Interviewer: The target is the nucleotide exchange factor GrpE from a Desulfobacteraceae bacterium: MNHHHHHHHHEEEMPFTEKMEKLLQHWIKHNVDHAKTYRDWKGKAAQEDLVKVSEILEEAALAMTALNEKLEQALREISSSG

The starting antibody Fv, numbered sequentially along each chain, is: VH: EVQLVESGGGLVQPGGSLRLSCAASEFIKNVFSQSWVRQAPGKGLEWVSVIFAHGLIFYADSVKGRFTISRDNSKNTLYLQMNSLRAEDTGVYYCARNVHGGPEYWGQGTLVTVSS VL: DIQMTQSPSSLSASVGDRVTITCQASQDISNYLNWYQQKPGKAPKLLIFDATSLQTGVPSRFSASGSGTDFTFTISSLQPEDIATYYCHQIYTGTQTFGQGTRLEIK

Co-folded model of the target and the binder:
């Protein structure tokens, strides 16, 4: 009786660690795109003399950078498995 | 016109602590970010830290974990708590209020000397 | 960490000369760059913000251009009071960076 483990769909289902890496990379990219959008609208708000809104949008854009530092940390922890 | 005055500088041994203060001459609305920038003797400007109106904070890698920026809006005062001081922390420390995302109003600086 | 490289490190020029200082960022920083002037023993002074915008009260002989990674600061006709060190400053990231400075002297 042949009990090969070839029924497992390893090639279609990434190892969980590889799936987590892809997800973290996706979230980081998504956050970069959001930060760019907030800064675009910060500029428009400043042109309309909405100074407080403009400053909040800048702070929000930079908060995405701080969030990405945490996600990058998580990504590095996967790479240092051992 | 806003005037910023730093204080709390002095001579301290390596591993020691200092607390810098930056007082404003007029009430400063909590809309703009505020920074610390330092300059070693005969050297260029080095950004140290920034605090934003809603509490977002960043530090230079060279000071992260040792320095803490804070403010007391009721006193119109910005602070820099400096712990575990090293010789390379020696310099003039400027506070600034930021407009256009970066320092626009500057104090005259306070000297910190870290030496045995 | 964004590196900001200024060129030249020092410069000697005559009154009336056109002076050009460059700043290069290690990555795209859009227009998130300011230029500062610092005279000996004084706090820095903002001259240019958003890469190209002249700060109020700054003489029109000062100008700047660029976006992305390459930035240029120009004094169209050097005056004796322009003796100073000039810095670029990126504010694109939370962890900000000054260039190393350009010391300008009169011949």
């Amino acid at each position: 009786m042949n009990h090969h483990h070839h029924h497992h769909h390893h090639e279609e289902e990434m190892p969980f660690t590889e799936k987590m890496e892809k997800l973290l990379q996706h979230w980081i990219k998504h956050n970069v795109d959001h930060a760019k959008t907030y800064r675009d609208w910060k500029g428009k708000a400043a042109q309309e003399d909405l100074v407080k809104v403009s400053e909040i949008l800048e702070e929000a854009a930079l908060a995405m950078t701080a969030l990405n530092e945490k996600l990058e940390q998580a990504l590095r922890e996967i790479s240092s498995s051992g | 016109e806003v005037q910023l005055v730093e204080s709390g500088g002095g001579l301290v041994q390596p591993g020691g602590s200092l607390r810098l203060s930056c007082a404003a001459s007029e009430f400063i609305k909590n809309v703009f970010s505020q920074s610390w920038v330092r300059q070693a003797p005969g050297k260029g400007l080095e950004w140290v830290s920034v605090i934003f109106a809603h509490g977002l904070i960043f530090y230079a890698d060279s000071v992260k974990g040792r320095f803490t920026i804070s403010r007391d809006n009721s006193k119109n005062t910005l602070y820099l708590q400096m712990n575990s001081l090293r010789a390379e922390d020696t310099g003039v420390y400027y506070c600034a209020r930021n407009v256009h995302g970066g320092p626009e109003y500057w104090g005259q600086g306070t000297l910190v000397t870290v030496s045995s | 960490d964004i590196q900001m490289t200024q060129s030249p490190s020092s410069l000697s020029a005559s009154v009336g000369d056109r002076v050009t200082i460059t700043c290069q960022a290690s990555q795209d920083i859009s227009n998130y760059l300011n230029w500062y002037q610092q005279k000996p023993g004084k706090a820095p002074k903002l001259l240019i913000f958003d890469a190209t915008s002249l700060q109020t009260g700054v003489p029109s002989r000062f100008s700047a251009s660029g976006s992305g990674t390459d930035f240029t600061f120009t004094i169209s006709s050097l005056q004796p009071e322009d003796i100073a060190t000039y810095y670029c400053h990126q504010i694109y990231t939370g962890t900000q960076t000054f260039g190393q400075g350009t010391r300008l002297e009169i011949k």

Designer: Every structure and binding outcome here is predicted by modeling, not measured.

Interviewer: Do histidine in place of heavy Ala53 and lysine in place of heavy Gly55 improve or worsen binding?

Designer: Neither; the prediction looks neutral. Position 55 loses its backbone hydrogen bond to target Glu59, while heavy His54 shifts its side-chain bond from Glu59 to target Glu55, perhaps compensating. The starting design remains the parent.

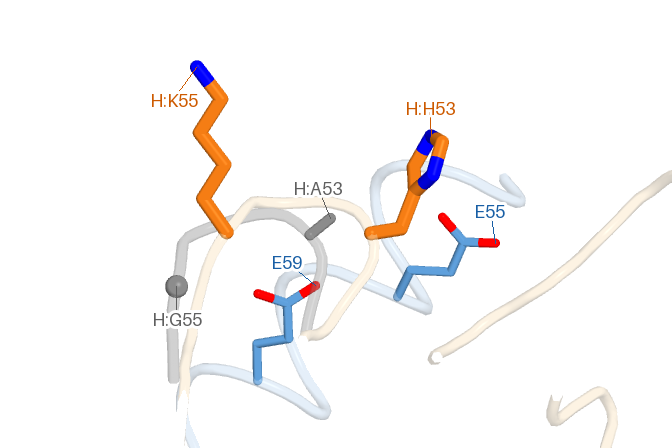
Heavy Ala53 to histidine and Gly55 to lysine near target Glu55 and Glu59, with old side chains gray, new ones orange and target residues blue. These views use one predicted model apiece and draw its polar contacts as dashes; the text counts only contacts that most of the models share.

Interviewer: Is the binder worse with threonine in place of heavy Val31 and phenylalanine in place of light Tyr32?

Designer: Yes, it is predicted to bind far worse. In the parent, Val31 rests against target Lys52 and Glu55, and Tyr32 against target Arg39. One mutation adds a hydroxyl and the other removes one, but without a reliable docked structure, neither can be singled out.

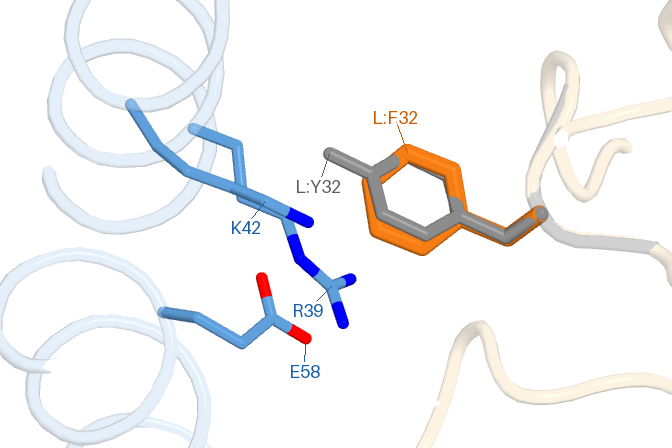
Light Tyr32 to phenylalanine, overlaid on the parent's pose by target Arg39, Lys42 and Glu58.

Interviewer: Is tyrosine in place of heavy Phe58, with lysine in place of light Thr93, an improvement?

Designer: No, a large predicted regression, with no dependable binding geometry. Phe58 lies against target Leu62 and Ala66, and Thr93 grazes Leu62. Added polarity or charge may suit that nonpolar patch poorly.

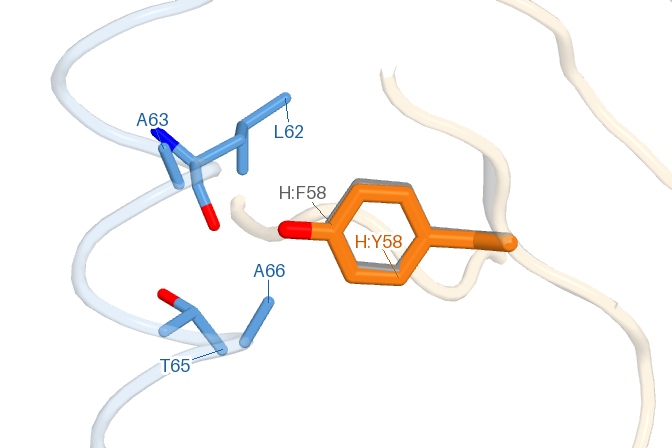
Heavy Phe58 to tyrosine, overlaid on the parent's pose by target Leu62 and Ala66.

Interviewer: Has binding improved with tryptophan in place of light Tyr32 and aspartate in place of light Gly94?

Designer: No, computed binding declines sharply, and the placement is uncertain. The larger ring may fit badly against target Arg39, or aspartate may intrude where glycine just reaches target Leu62.

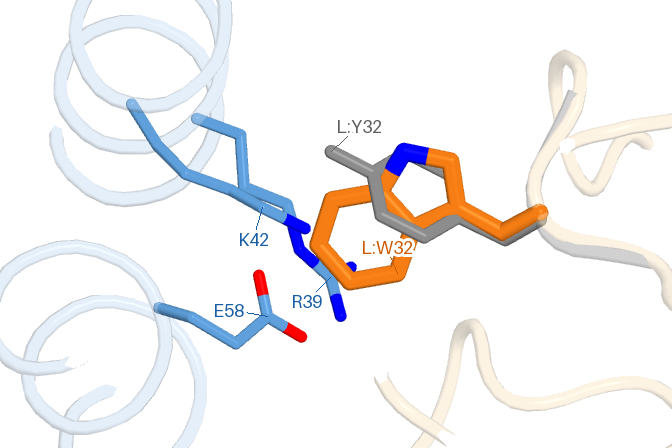
Light Tyr32 to tryptophan, overlaid on the parent's pose by target Arg39, Lys42 and Glu58.

Interviewer: What do you expect from methionine in place of heavy Phe58 and leucine in place of light Tyr32?

Designer: Binding is likely much impaired. The rings that lie against target Leu62, Ala66 and Arg39 are both gone, and no convincing arrangement emerges to show which loss matters.

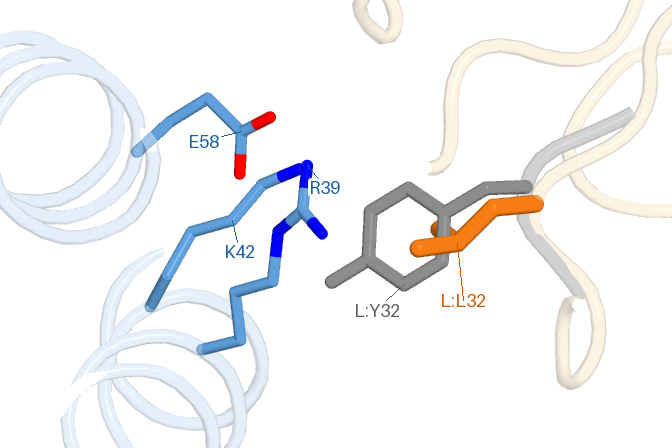
Light Tyr32 to leucine, overlaid on the parent's pose by target Arg39, Lys42 and Glu58.

Interviewer: Would asparagine in place of heavy Phe32 and leucine in place of light Tyr92 make the binder better?

Designer: Probably not; predicted binding looks unchanged, so the parent stays. Leu92 keeps the hydrogen bond to target Arg39, which uses the backbone and needs no ring. Asn32 gives up packing on target Val51 and only brushes Glu55, suggesting Phe32 is dispensable.

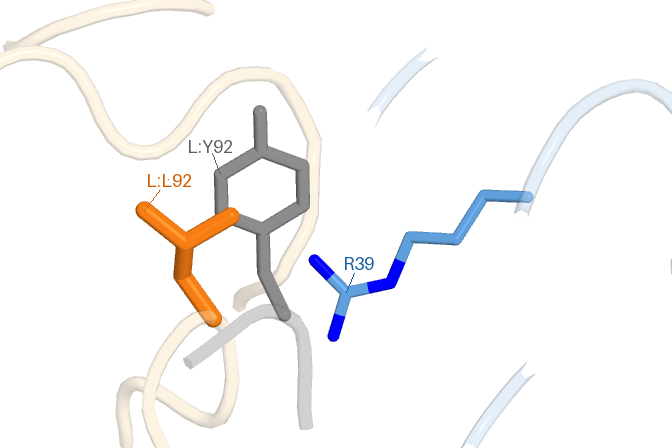
Light Tyr92 to leucine beside target Arg39.

Interviewer: Do alanine in place of heavy Leu56 and tryptophan in place of heavy Phe58 help or hurt?

Designer: They hurt badly in the prediction, leaving no trustworthy complex. Leu56 covers target Glu59, Leu62 and Ala63. Alanine probably reaches too little of that surface, while tryptophan may crowd target Ala66.

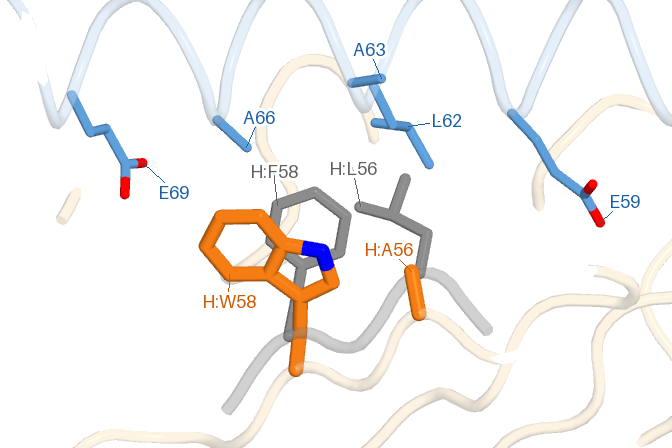
Heavy Leu56 to alanine and Phe58 to tryptophan near target Glu59, Leu62, Ala63 and Ala66.

Interviewer: Is the binder worse with leucine in place of heavy Phe32 and methionine in place of heavy Phe52?

Designer: No, it is predicted to bind better, and becomes the parent. Met52 keeps the ring's packing on target Glu59 and Leu62, while Leu32 makes no lasting contact. Heavy His54 moves its side-chain bond to target Glu55, and heavy Gly55 loses its bond to Glu59. Similar shifts appear in the neutral variants, so they don't explain the gain.

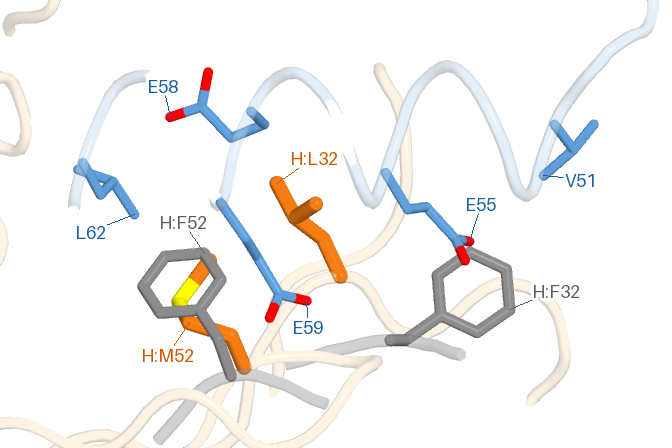
Heavy Phe52 to methionine and Phe32 to leucine near target Val51, Glu55, Glu59 and Leu62.

Interviewer: Is methionine in place of light Tyr32, with lysine in place of light Gly94, an improvement?

Designer: No, a large modeled regression, without a credible docking. In this parent, Tyr32 hydrogen-bonds to target Arg39 and Lys42, which methionine lacks the hydroxyl to reproduce. Lysine also adds bulk near target Leu62 and Thr65.

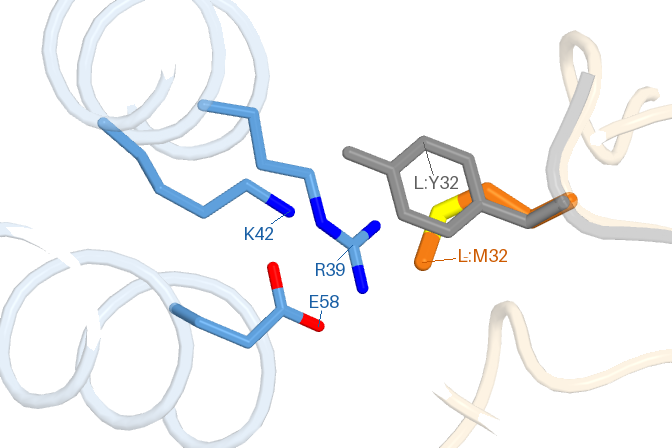
Light Tyr32 to methionine, overlaid on the parent's pose by target Arg39, Lys42 and Glu58.

Interviewer: Has binding improved with lysine in place of light Ile91 and serine in place of light Thr93?

Designer: No, predicted binding declines. Serine lacks threonine's methyl group, and packing on target Thr65 fades to a glancing contact. Lys91, like isoleucine, only skims target Arg39 and Leu62, but its positive charge may be unwelcome near the arginine.

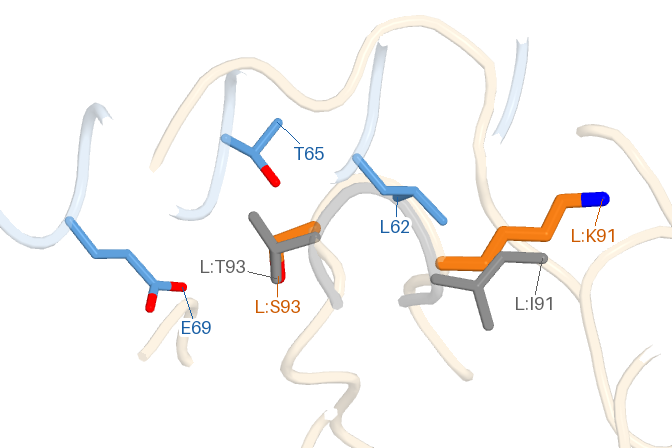
Light Thr93 to serine and Ile91 to lysine near target Leu62, Thr65 and Glu69.

Interviewer: What is the outlook for serine in place of heavy Ala53 and tryptophan in place of light Tyr92?

Designer: Binding is likely impaired. Both positions keep their backbone bonds, to target Glu59 and Arg39 respectively. Trp92 adds packing on target Lys36, which also gains a salt bridge with light Asp28, so the contacts don't account for the decline.

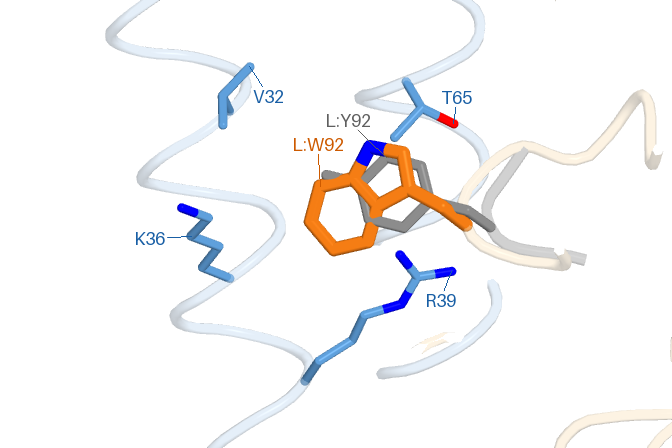
Light Tyr92 to tryptophan near target Lys36 and Arg39.

Interviewer: Would phenylalanine in place of heavy Leu56 and serine in place of light Gly94 make the binder better?

Designer: Probably not; it looks far worse, with no settled position on the target. A rigid ring may not fit leucine's place against target Glu59 and Leu62. Alternatively, the light loop near target Thr65 may need glycine's flexibility, since all three replacements accompany steep predicted losses.

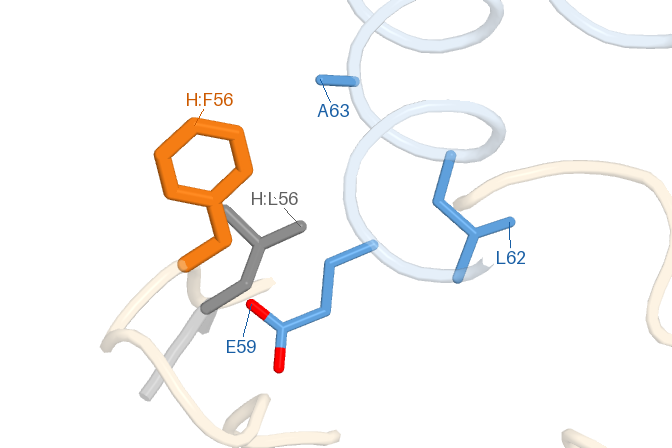
Heavy Leu56 to phenylalanine near target Glu59, Leu62 and Ala63.

Interviewer: Do glutamate in place of light Tyr32 and tryptophan in place of light Tyr92 improve or worsen binding?

Designer: They greatly worsen predicted binding, and the docking is unreliable. Glutamate could in principle pair with target Arg39 and Lys42, but it sacrifices the ring lying against Arg39. Trp92 also appears in an earlier weakened variant, so it may contribute.

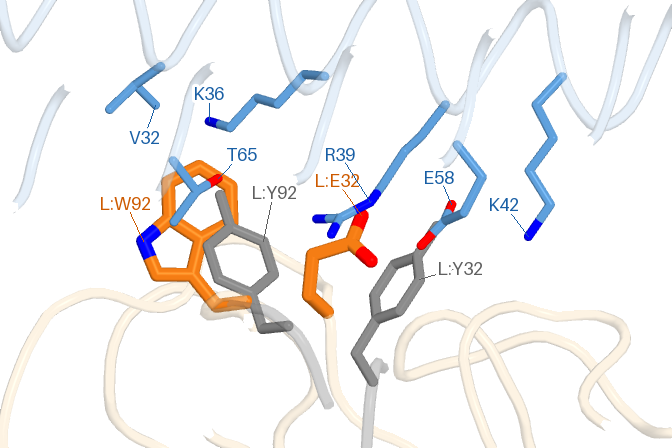
Light Tyr92 to tryptophan and Tyr32 to glutamate near target Lys36, Arg39 and Lys42.

Interviewer: Is the binder worse with phenylalanine in place of heavy Met52 and leucine in place of heavy Phe58?

Designer: No, it is expected to bind better, and becomes the parent. The restored Phe52 still covers target Glu59 and Leu62, while Leu58 only grazes target Ala66. Heavy Gly55 regains its backbone bond to Glu59, light Tyr32 bonds to target Glu58, and the light Thr95 backbone bonds to target Glu69. A compact, branched residue at 58 may let both chains settle better.

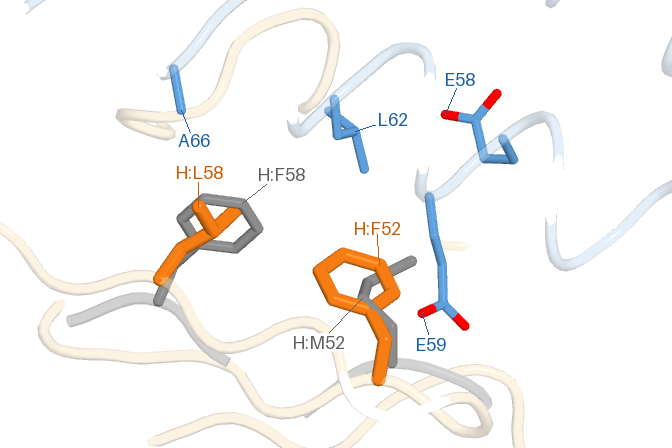
Heavy Met52 to phenylalanine and Phe58 to leucine near target Glu59, Leu62 and Ala66.

Interviewer: Is asparagine in place of heavy Leu32, with arginine in place of heavy His54, an improvement?

Designer: No, a predicted regression. Asn32 loses the packing that leucine makes on target Glu55 in this parent. Arg54 turns histidine's hydrogen bond with Glu55 into a salt bridge, but brings positive charge close to target Lys52, which may offset it. Light Tyr32 also loses its bond to target Lys42.

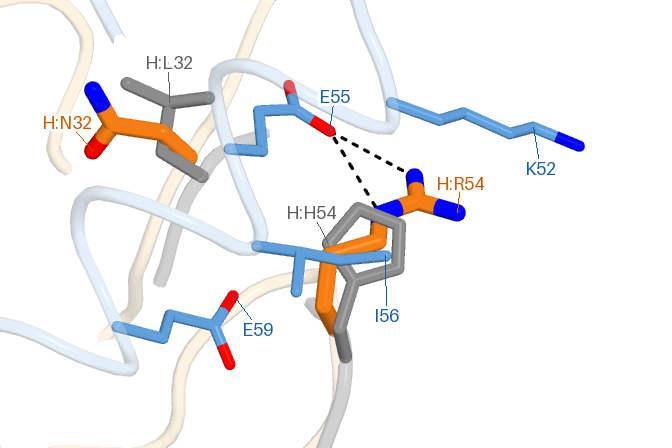
Heavy His54 to arginine and Leu32 to asparagine near target Lys52, Glu55, Ile56 and Glu59.

Interviewer: Which design is best overall?

Designer: The one with leucine in place of both heavy Phe32 and heavy Phe58. It is predicted to bind far better than the start, with moderate confidence in its interface: VH: EVQLVESGGGLVQPGGSLRLSCAASEFIKNVLSQSWVRQAPGKGLEWVSVIFAHGLILYADSVKGRFTISRDNSKNTLYLQMNSLRAEDTGVYYCARNVHGGPEYWGQGTLVTVSS VL: DIQMTQSPSSLSASVGDRVTITCQASQDISNYLNWYQQKPGKAPKLLIFDATSLQTGVPSRFSASGSGTDFTFTISSLQPEDIATYYCHQIYTGTQTFGQGTRLEIK

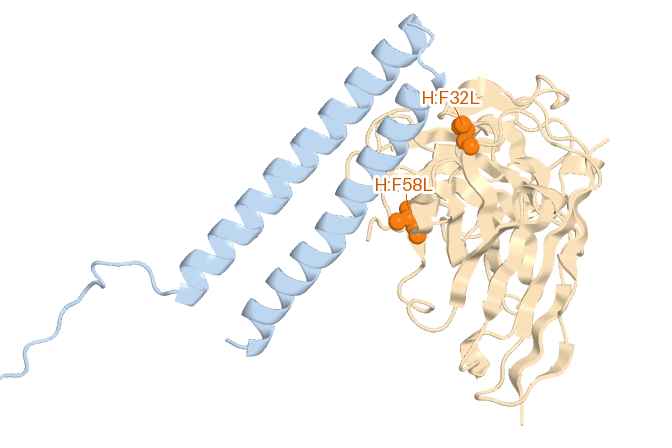
The final complex, with the target pale blue, the binder pale orange and side chains that differ from the start as orange spheres.

Interviewer: What does this target want from a binder?

Designer: The predictions favor a heavy loop that grips the target's helix, with backbone bonds from heavy 54 through 56 to target Glu59. They favor histidine at heavy 54, between target Lys52 and Glu55, and hydrophobic cover for target Leu62 from heavy Phe52 and Leu56. At heavy 32 and 58, leucine is preferred to the starting rings.

On the light chain, they favor tyrosine at 32, its ring against target Arg39 and its hydroxyl among Arg39, Lys42 and Glu58. Light 92 offers a backbone bond to Arg39, and the small Thr93, Gly94 and Thr95 meet target Thr65 and Glu69.

They argue against replacing light Tyr32 or Gly94, resizing heavy Leu56, enlarging heavy 58, or putting positive charge beside target Lys52 or Arg39. Because every mutation comes paired with another, each single-position preference remains an inference.